Biochemist: The target is an autophagy-related protein from Mucor, with this sequence: MTTTSKPASFKSRHSFDARLKESKRILSKYPDRIPIICEKVEGNNIARMAKQKYLIPSDICLGQFIYSIRKHIRLSEEKAIYMYIGGNIPAVSESLASLYAQYKDQDGFLYLNYAGENTFGCAL

The starting design is a 76-residue minibinder: MKKLLEKFDKVKIIFKSGRVEEYIKEAIDEEGLYVFFRPKDDPTGILRSWYTYEELEENVKSIRVEGDELIIELNL

The two are predicted to dock like this:
């Protein structure tokens, strides 16, 4: 079983040095913004966004960011979406500034992963 | 490509996968390094992403005008 239809991750497509240079440069110019890489959890049935690299005002809360994603991917109102950082589900009331301070990668980006409802088994 | 991007607010990007995304061009950075896009179908305006001009120029396959839209095909 060797299907390879999933896209390569941002980290696998770009060297650490390139990612660090980009995050430092964008932050030096826009210090009140958070550079975010937001990627779909693989194996999940939720729609994949075409862009992964975002620059979001630091005072936006996670819930507002999730709301914007829902509208962009046209997720039905009855379907859930969850945001993960390294396997944790942060509170939607946290600001992106707070999450960045807690979870930023060494390359200067905040990495988020989104997933919909469990579509591949009994998660209950 | 910079001069075309300056003239258009509506940008359609065709990605290597064949996926098509419609964007509103929000800003071009004063130093001419970055261009910012938000998806047309995000009513909040929060999902701002960016490209450098270097990134766009290194990956462009085609660029054309259709009406009031700029159509960019990228190898991304």
């Amino acid at each position: 079983m060797t299907t390879t239809s999933k896209p390569a991750s941002f980290k696998s497509r770009h060297s650490f040095d390139a990612r660090l240079k980009e995050s430092k440069r964008i932050l030096s110019k826009y210090p009140d913004r958070i550079p975010i890489i937001c990627e779909k959890v693989e194996g999940n049935n939720i729609a994949r966004m075409a862009k992964q690299k975002y620059l979001i005002p630091s005072d936006i809360c996670l819930g507002q960011f999730i709301y914007s994603i829902r509208k962009h991917i046209r997720l039905s109102e009855e379907k859930a979406i969850y945001m993960y950082i390294g396997g944790n589900i942060p509170a939607v009331s946290e600001s992106l500034a707070s999450l960045y301070a807690q979870y930023k990668d060494q390359d200067g980006f905040l990495y988020l992963n989104y997933a919909g409802e469990n579509t591949f088994g009994c998660a209950l | 490509m910079k001069k075309l991007l300056e003239k258009f607010d509506k940008v359609k990007i065709i990605f290597k996968s064949g996926r098509v995304e419609e964007y509103i061009k929000e800003a071009i950075d004063e130093e001419g390094l970055y261009v910012f896009f938000r998806p047309k179908d995000d009513p909040t305006g929060i999902l701002r992403s960016w490209y450098t001009y270097e990134e766009l120029e290194e990956n462009v396959k085609s660029i054309r005008v259709e009406g009031d839209e700029l159509i960019i095909e990228l190898n991304l």

Where does it sit?

Structural biologist: Its fourth strand pairs with the backbone of target L55. Binder W50 lies among target I26, K53 and F109, while binder L47 meets target Y54, F65 and I69. All structures and changes in binding here are predictions, not measurements.

Biochemist: The first variant has R19E and R48K. Binder R19 touches target A50 and hydrogen-bonds to target R48's backbone; the binder's own R48 pairs with target L55, near target R33.

Structural biologist: It ranks higher and becomes the incumbent. Binder K48 keeps the pairing and the nearby like charge, while binder E21 gains a hydrogen bond to target A50's backbone, which may help.

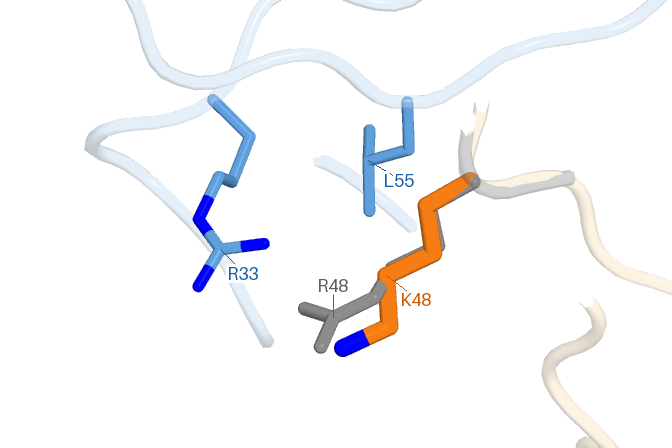
R48K beside target R33 and L55, with the old side chain gray, the new orange and target residues blue. These views use one predicted model apiece and draw its polar contacts as dashes; only those that persist from model to model count as bonds in the text.

Biochemist: What about E21Q, I46V and Y51G? The glutamate touches target A50 and H72, the isoleucine the patch around target I60, and the tyrosine target K51.

Structural biologist: Predicted affinity is far lower, and no reliable pose emerges. Trimming two packing side chains may be responsible.

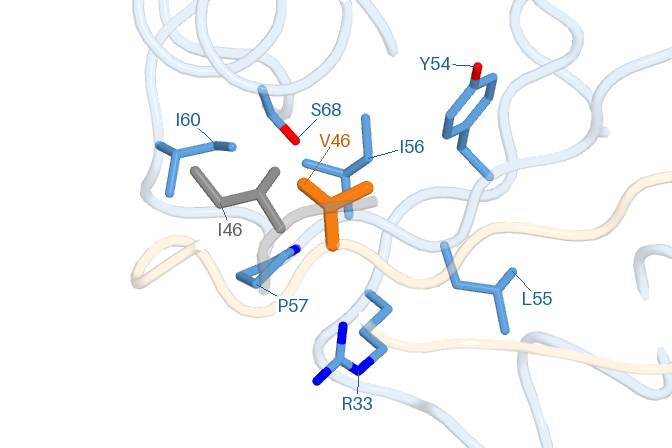
I46V near target I56, I60 and S68.

Biochemist: And L33G, L47G and W50I? The first leucine grazes target R25; the other two residues occupy the hydrophobic patches you described.

Structural biologist: This ranks far lower, with no trustworthy placement, probably because so much buried nonpolar surface disappears.

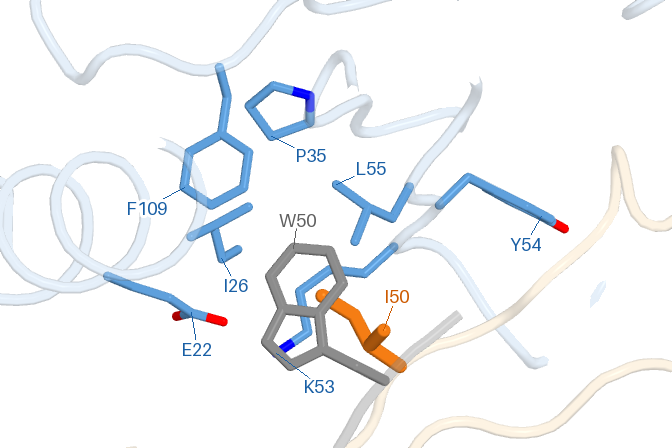
W50I among target E22, I26, K53 and F109.

Biochemist: Next come E19A, P43R and W50T, at residues touching target A50, K71 and the I26 pocket, respectively.

Structural biologist: They are computed to be strongly unfavorable, and the pose is uncertain. Threonine seems too small for that pocket, though its effect isn't isolated.

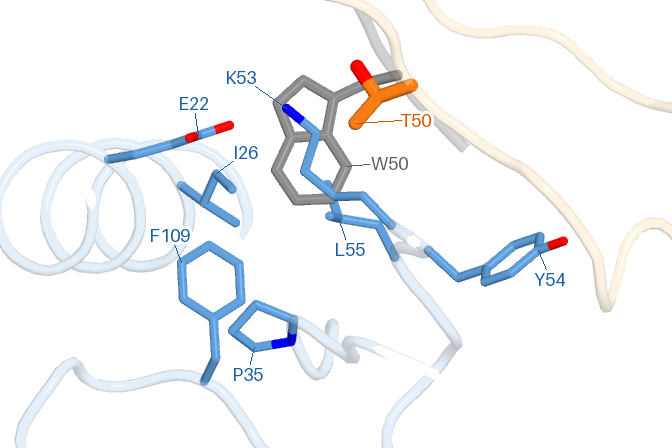
W50T among target E22, I26, K53 and F109.

Biochemist: How about A27S, F36V and S49T? The alanine has no lasting contact, the phenylalanine meets target Y30 and L55, and the serine target K51 and Y54.

Structural biologist: The variant is superior by the score, so all three carry forward. Binder S27 hydrogen-bonds to target Y30, binder T49 to target K53's backbone, and binder E26 forms a salt bridge with target R33. These gains plausibly outweigh the packing lost at binder position 36.

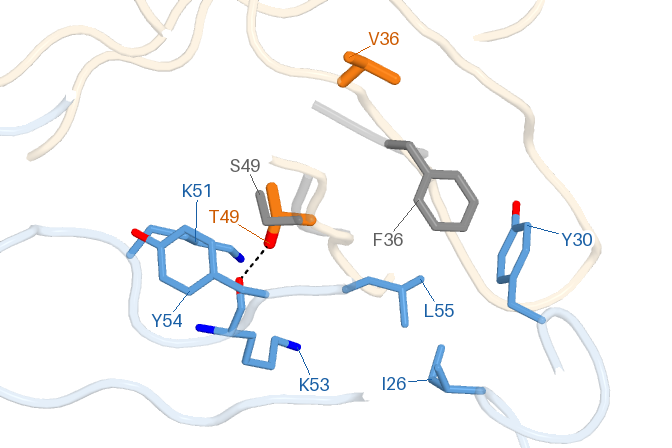
S49T and F36V with target Y30, K51 and K53.

Biochemist: E21F replaces a glutamate that hydrogen-bonds to target H72. What happens?

Structural biologist: It is predicted to be harmful. The ring rests against that histidine, but the polar links to target Y30 and R33 vanish, suggesting a costly shift in pose.

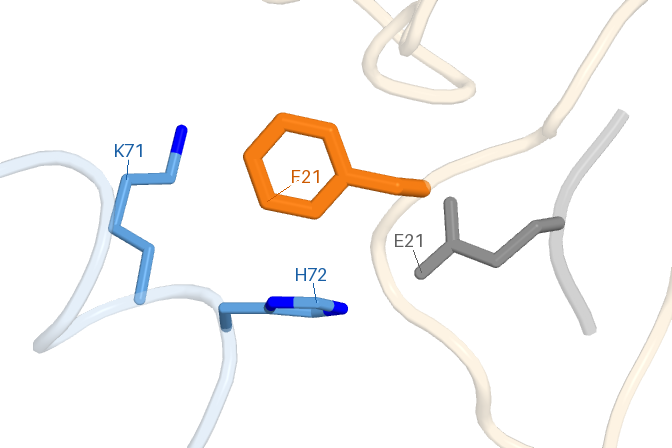
E21F near target K71 and H72, with the old binder laid onto the new pose.

Biochemist: And F15Q with K16R? The phenylalanine lies against target A50, and the lysine brushes target T3.

Structural biologist: The pair ranks lower. Glutamine still meets target A50 and arginine just reaches it, but the links to target Y30 and R33 go again. A polar amide may cover alanine less well than a ring.

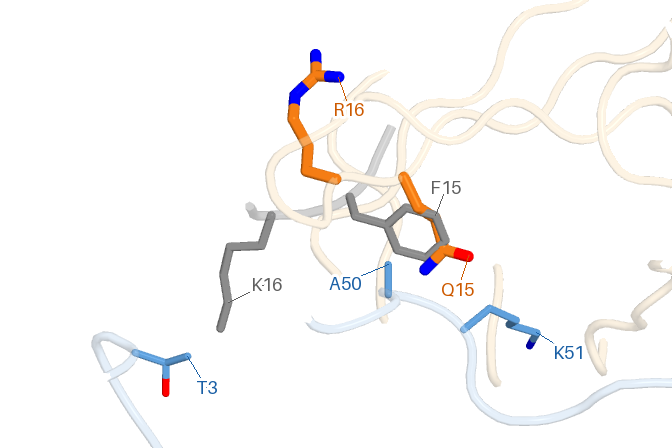
F15Q and K16R with target T3, A50 and K51.

Biochemist: Take P43D with W50Y. The proline skims target K71; the tryptophan fills its pocket and hydrogen-bonds to target E22.

Structural biologist: Predicted affinity is lower. Aspartate finds no steady partner. Tyrosine keeps the hydrogen bond but loses target Y54, L55 and F109, so it probably underfills the pocket.

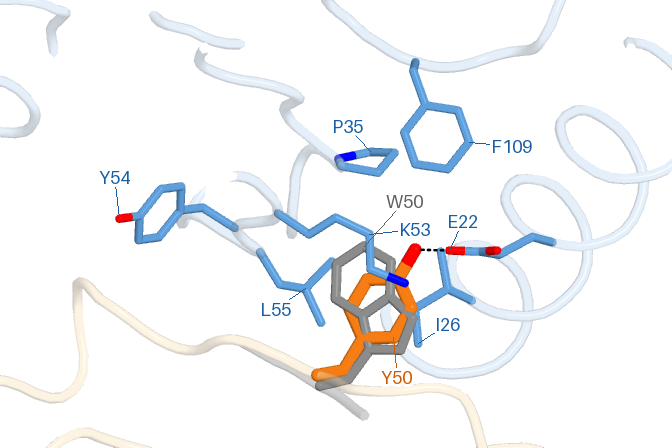
W50Y among target E22, I26, L55 and F109.

Biochemist: What of F15M, D29Y and D41Y? The phenylalanine covers target A50, and the aspartates form salt bridges with target K29 and R74.

Structural biologist: That is far inferior by the score. Methionine keeps the contact, binder Y29 has no stable partner, and binder Y41 meets target H72 and R74. Losing both salt bridges is a likely cost.

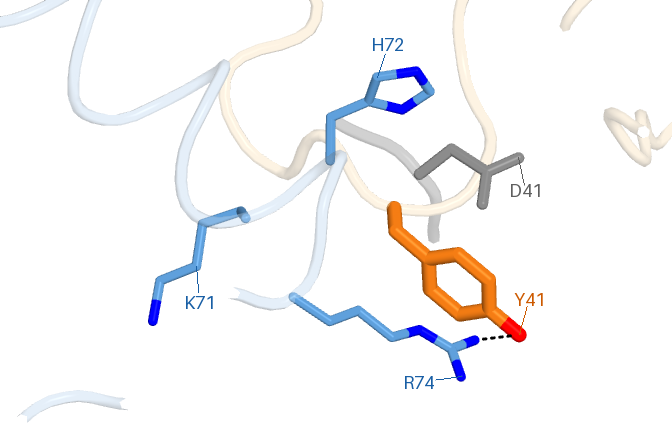
D41Y beside target K71, H72 and R74.

Biochemist: Then L47G with W50A, where leucine touches target F65, S68 and H72, and tryptophan sits in its pocket?

Structural biologist: It ranks far lower and cannot be placed with confidence. Presumably both hydrophobic patches are left uncovered.

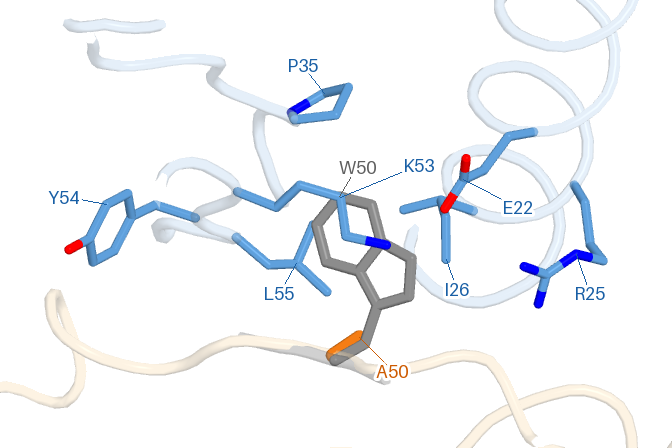
W50A near target E22, I26 and K53, with the variant laid onto the earlier design's pose.

Biochemist: And F15V with D41T, changing the cover on target A50 and the bridge to target R74?

Structural biologist: Together they are computed to be unfavorable. Valine retains the contact and threonine hydrogen-bonds to target H72, but the bridges to target R74 and R33 disappear, which may explain it.

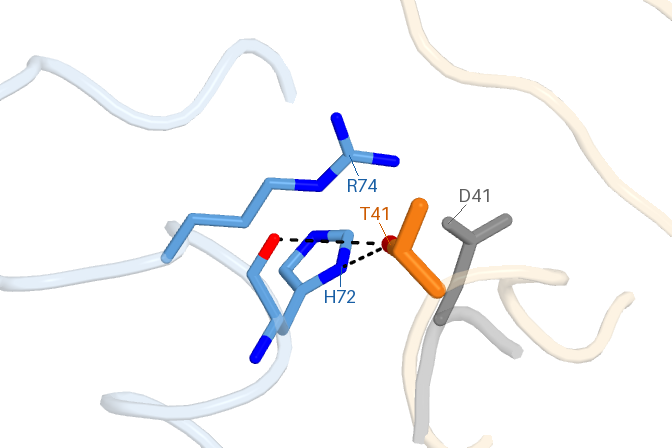
D41T beside target H72 and R74.

Biochemist: Now E19W and T44L. The glutamate hydrogen-bonds to target A50's backbone; the threonine touches target Y67 and hydrogen-bonds to target S68.

Structural biologist: Predicted affinity is about unchanged, so the incumbent stays. Tryptophan lies against target R74, and leucine against target Q64 and Y67. New packing perhaps offsets the lost hydrogen bonds.

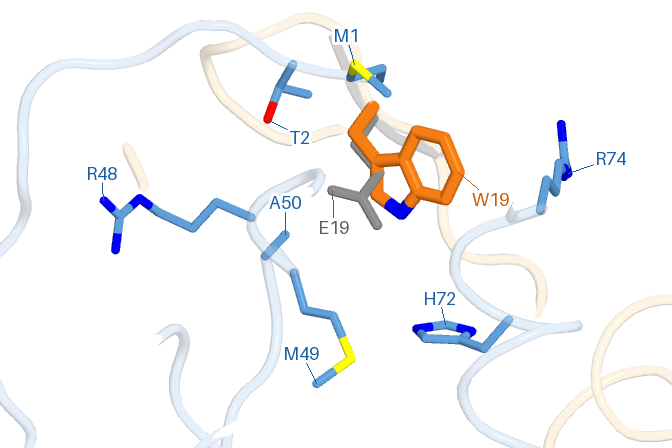
E19W with target M49, A50 and R74.

Biochemist: What does W50Y do alone, in the pocket lined by target I26 and F109?

Structural biologist: It is predicted to be very harmful. The bond to target E22 survives, but contact with target Y54 and F109 does not, pointing to a need for tryptophan's larger ring. The contacts don't clearly explain the milder loss alongside P43D.

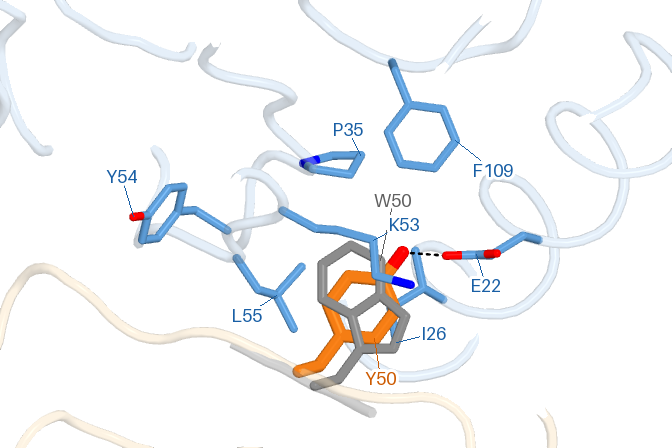
W50Y among target E22, Y54 and F109.

Biochemist: How do F37L and T44S fare? The phenylalanine touches target Y54 and H72, the threonine target Y67 and S68.

Structural biologist: They rank higher and join the incumbent. Leucine keeps target H72, and serine the bond to target S68. Binder Y34 gains target I26, and binder D41 a backbone hydrogen bond with target H72, so smaller side chains may let other residues settle.

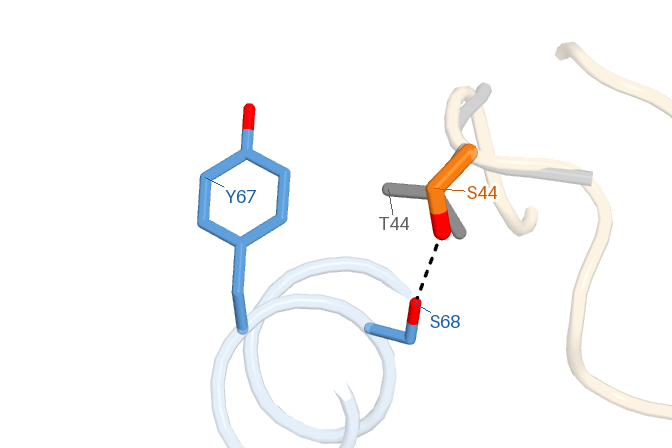
T44S beside target Y67 and S68.

Biochemist: Consider E26D, D42F and S44N. The glutamate bridges to target R33, and the other two hydrogen-bond to target S68.

Structural biologist: This variant is inferior by the score. Binder D26 bonds to target Y30 instead, phenylalanine leans on target S68, and asparagine has no lasting contact. Giving up the three original polar links probably hurts.

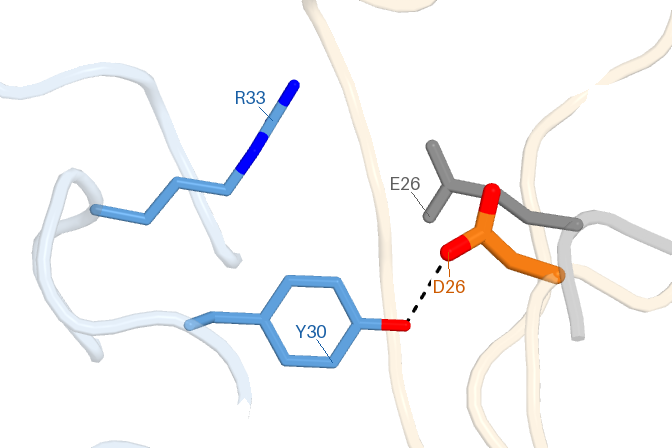
E26D with target Y30 and R33.

Biochemist: And E19F with E21S? These glutamates hydrogen-bond to target A50 and H72, respectively.

Structural biologist: Predicted affinity is lower. Serine keeps its bond, but phenylalanine finds no steady partner, and the polar links to target Y30 and R33 drop out. Either loss could matter.

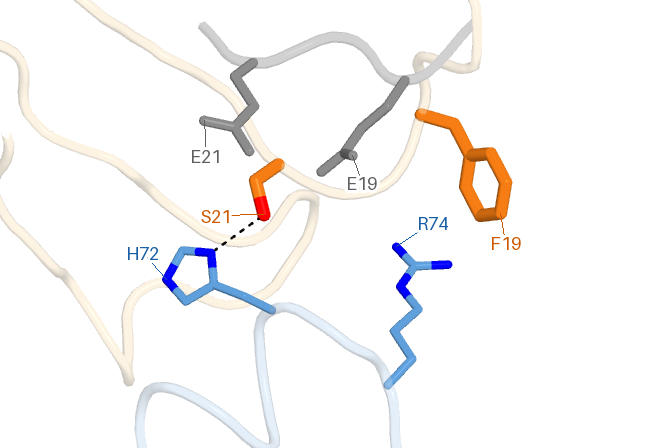
E19F and E21S near target H72 and R74, with the old binder laid onto the new pose.

Biochemist: What about E19M alone, at that same contact with target A50?

Structural biologist: It is predicted to be helpful and is kept. Methionine lies against both target M49 and A50. Its flexible, nonpolar chain may fit a surface that neither aromatic replacement engages.

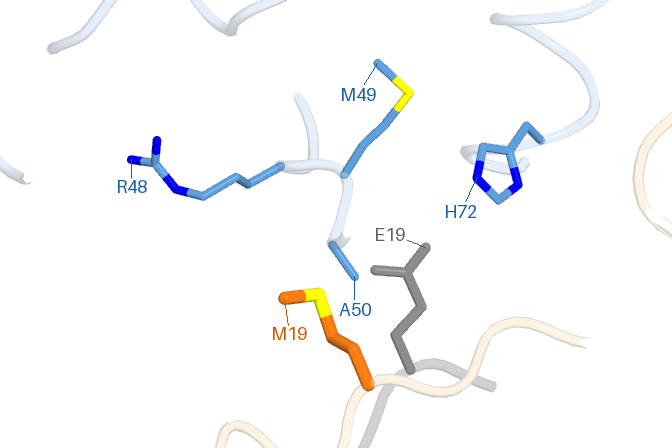
E19M beside target M49 and A50.

Biochemist: And F15M with E26D, altering the contacts with target A50 and R33?

Structural biologist: The pair ranks far lower. Binder M15 reaches target A50, but binder M19 loses its packing. Aspartate again takes target Y30, seemingly too short for the salt bridge. The two effects can't be separated.

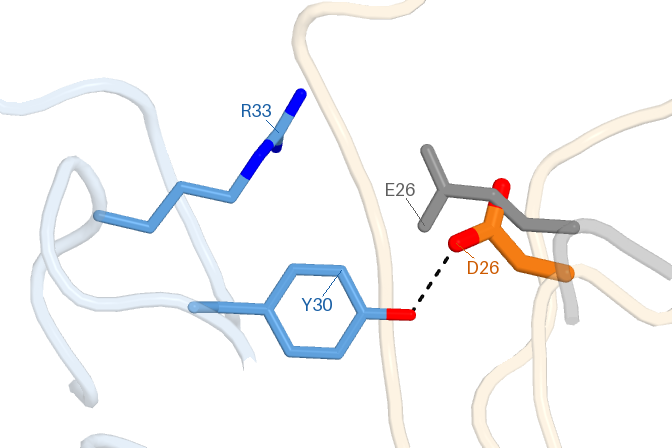
E26D with target Y30 and R33.

Biochemist: What about K48V and Y51Q? The lysine pairs with target L55 near the positive target R33, and the tyrosine rests on target K51.

Structural biologist: They are computed to be strongly unfavorable. Valine preserves the pairing and removes the like charge, yet glutamine hardly reaches target K51, and the bridge to target K29 goes. Those losses may outweigh any relief.

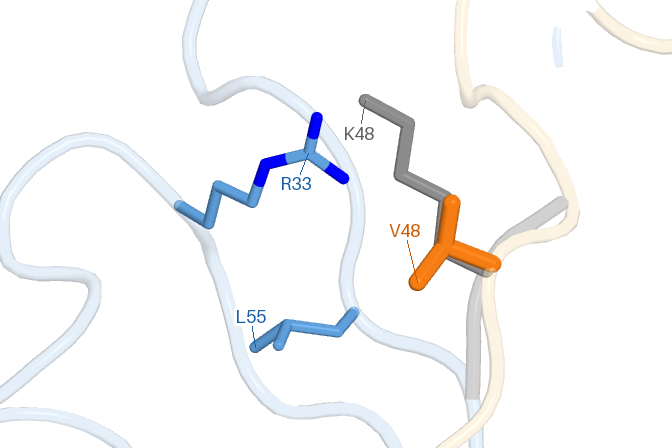
K48V beside target R33 and L55.

Biochemist: Which design is best overall?

Structural biologist: The incumbent carrying R19M, A27S, F36V, F37L, T44S, R48K and S49T ranks far higher than the start, with a confidently predicted interface. Its sequence is: MKKLLEKFDKVKIIFKSGMVEEYIKESIDEEGLYVVLRPKDDPSGILKTWYTYEELEENVKSIRVEGDELIIELNL

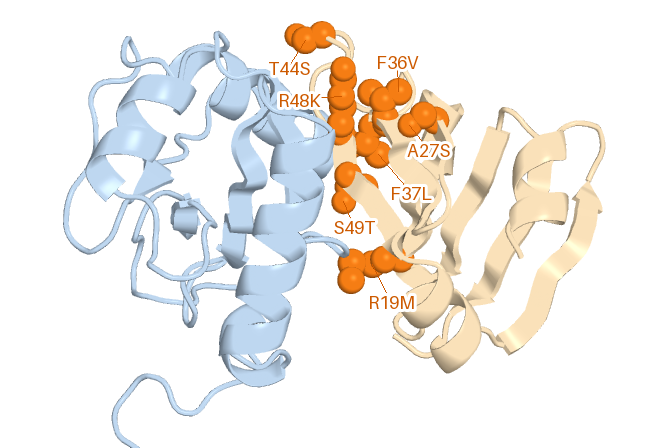
The final complex, target pale blue and binder pale orange, with side chains that differ from the start as orange spheres.

Biochemist: So what does this target want from a binder?

Structural biologist: The predictions favor a strand paired with target L55, with tryptophan at binder position 50; even tyrosine falls well short there. They also favor flexible, nonpolar methionine at binder 19, and glutamate over phenylalanine at binder 21.

The remaining lessons come from combined edits and are less certain. The predictions favor keeping binder I46 and L47 on the hydrophobic patch, and aromatic rings at binder 15 and 51. Around these, they favor acidic binder E26, D29 and D41 facing target R33, K29 and R74, with small hydroxyl side chains at binder 27 and 49. They argue against shrinking the hydrophobic anchors, shortening binder E26, or trading salt bridges for neutral side chains.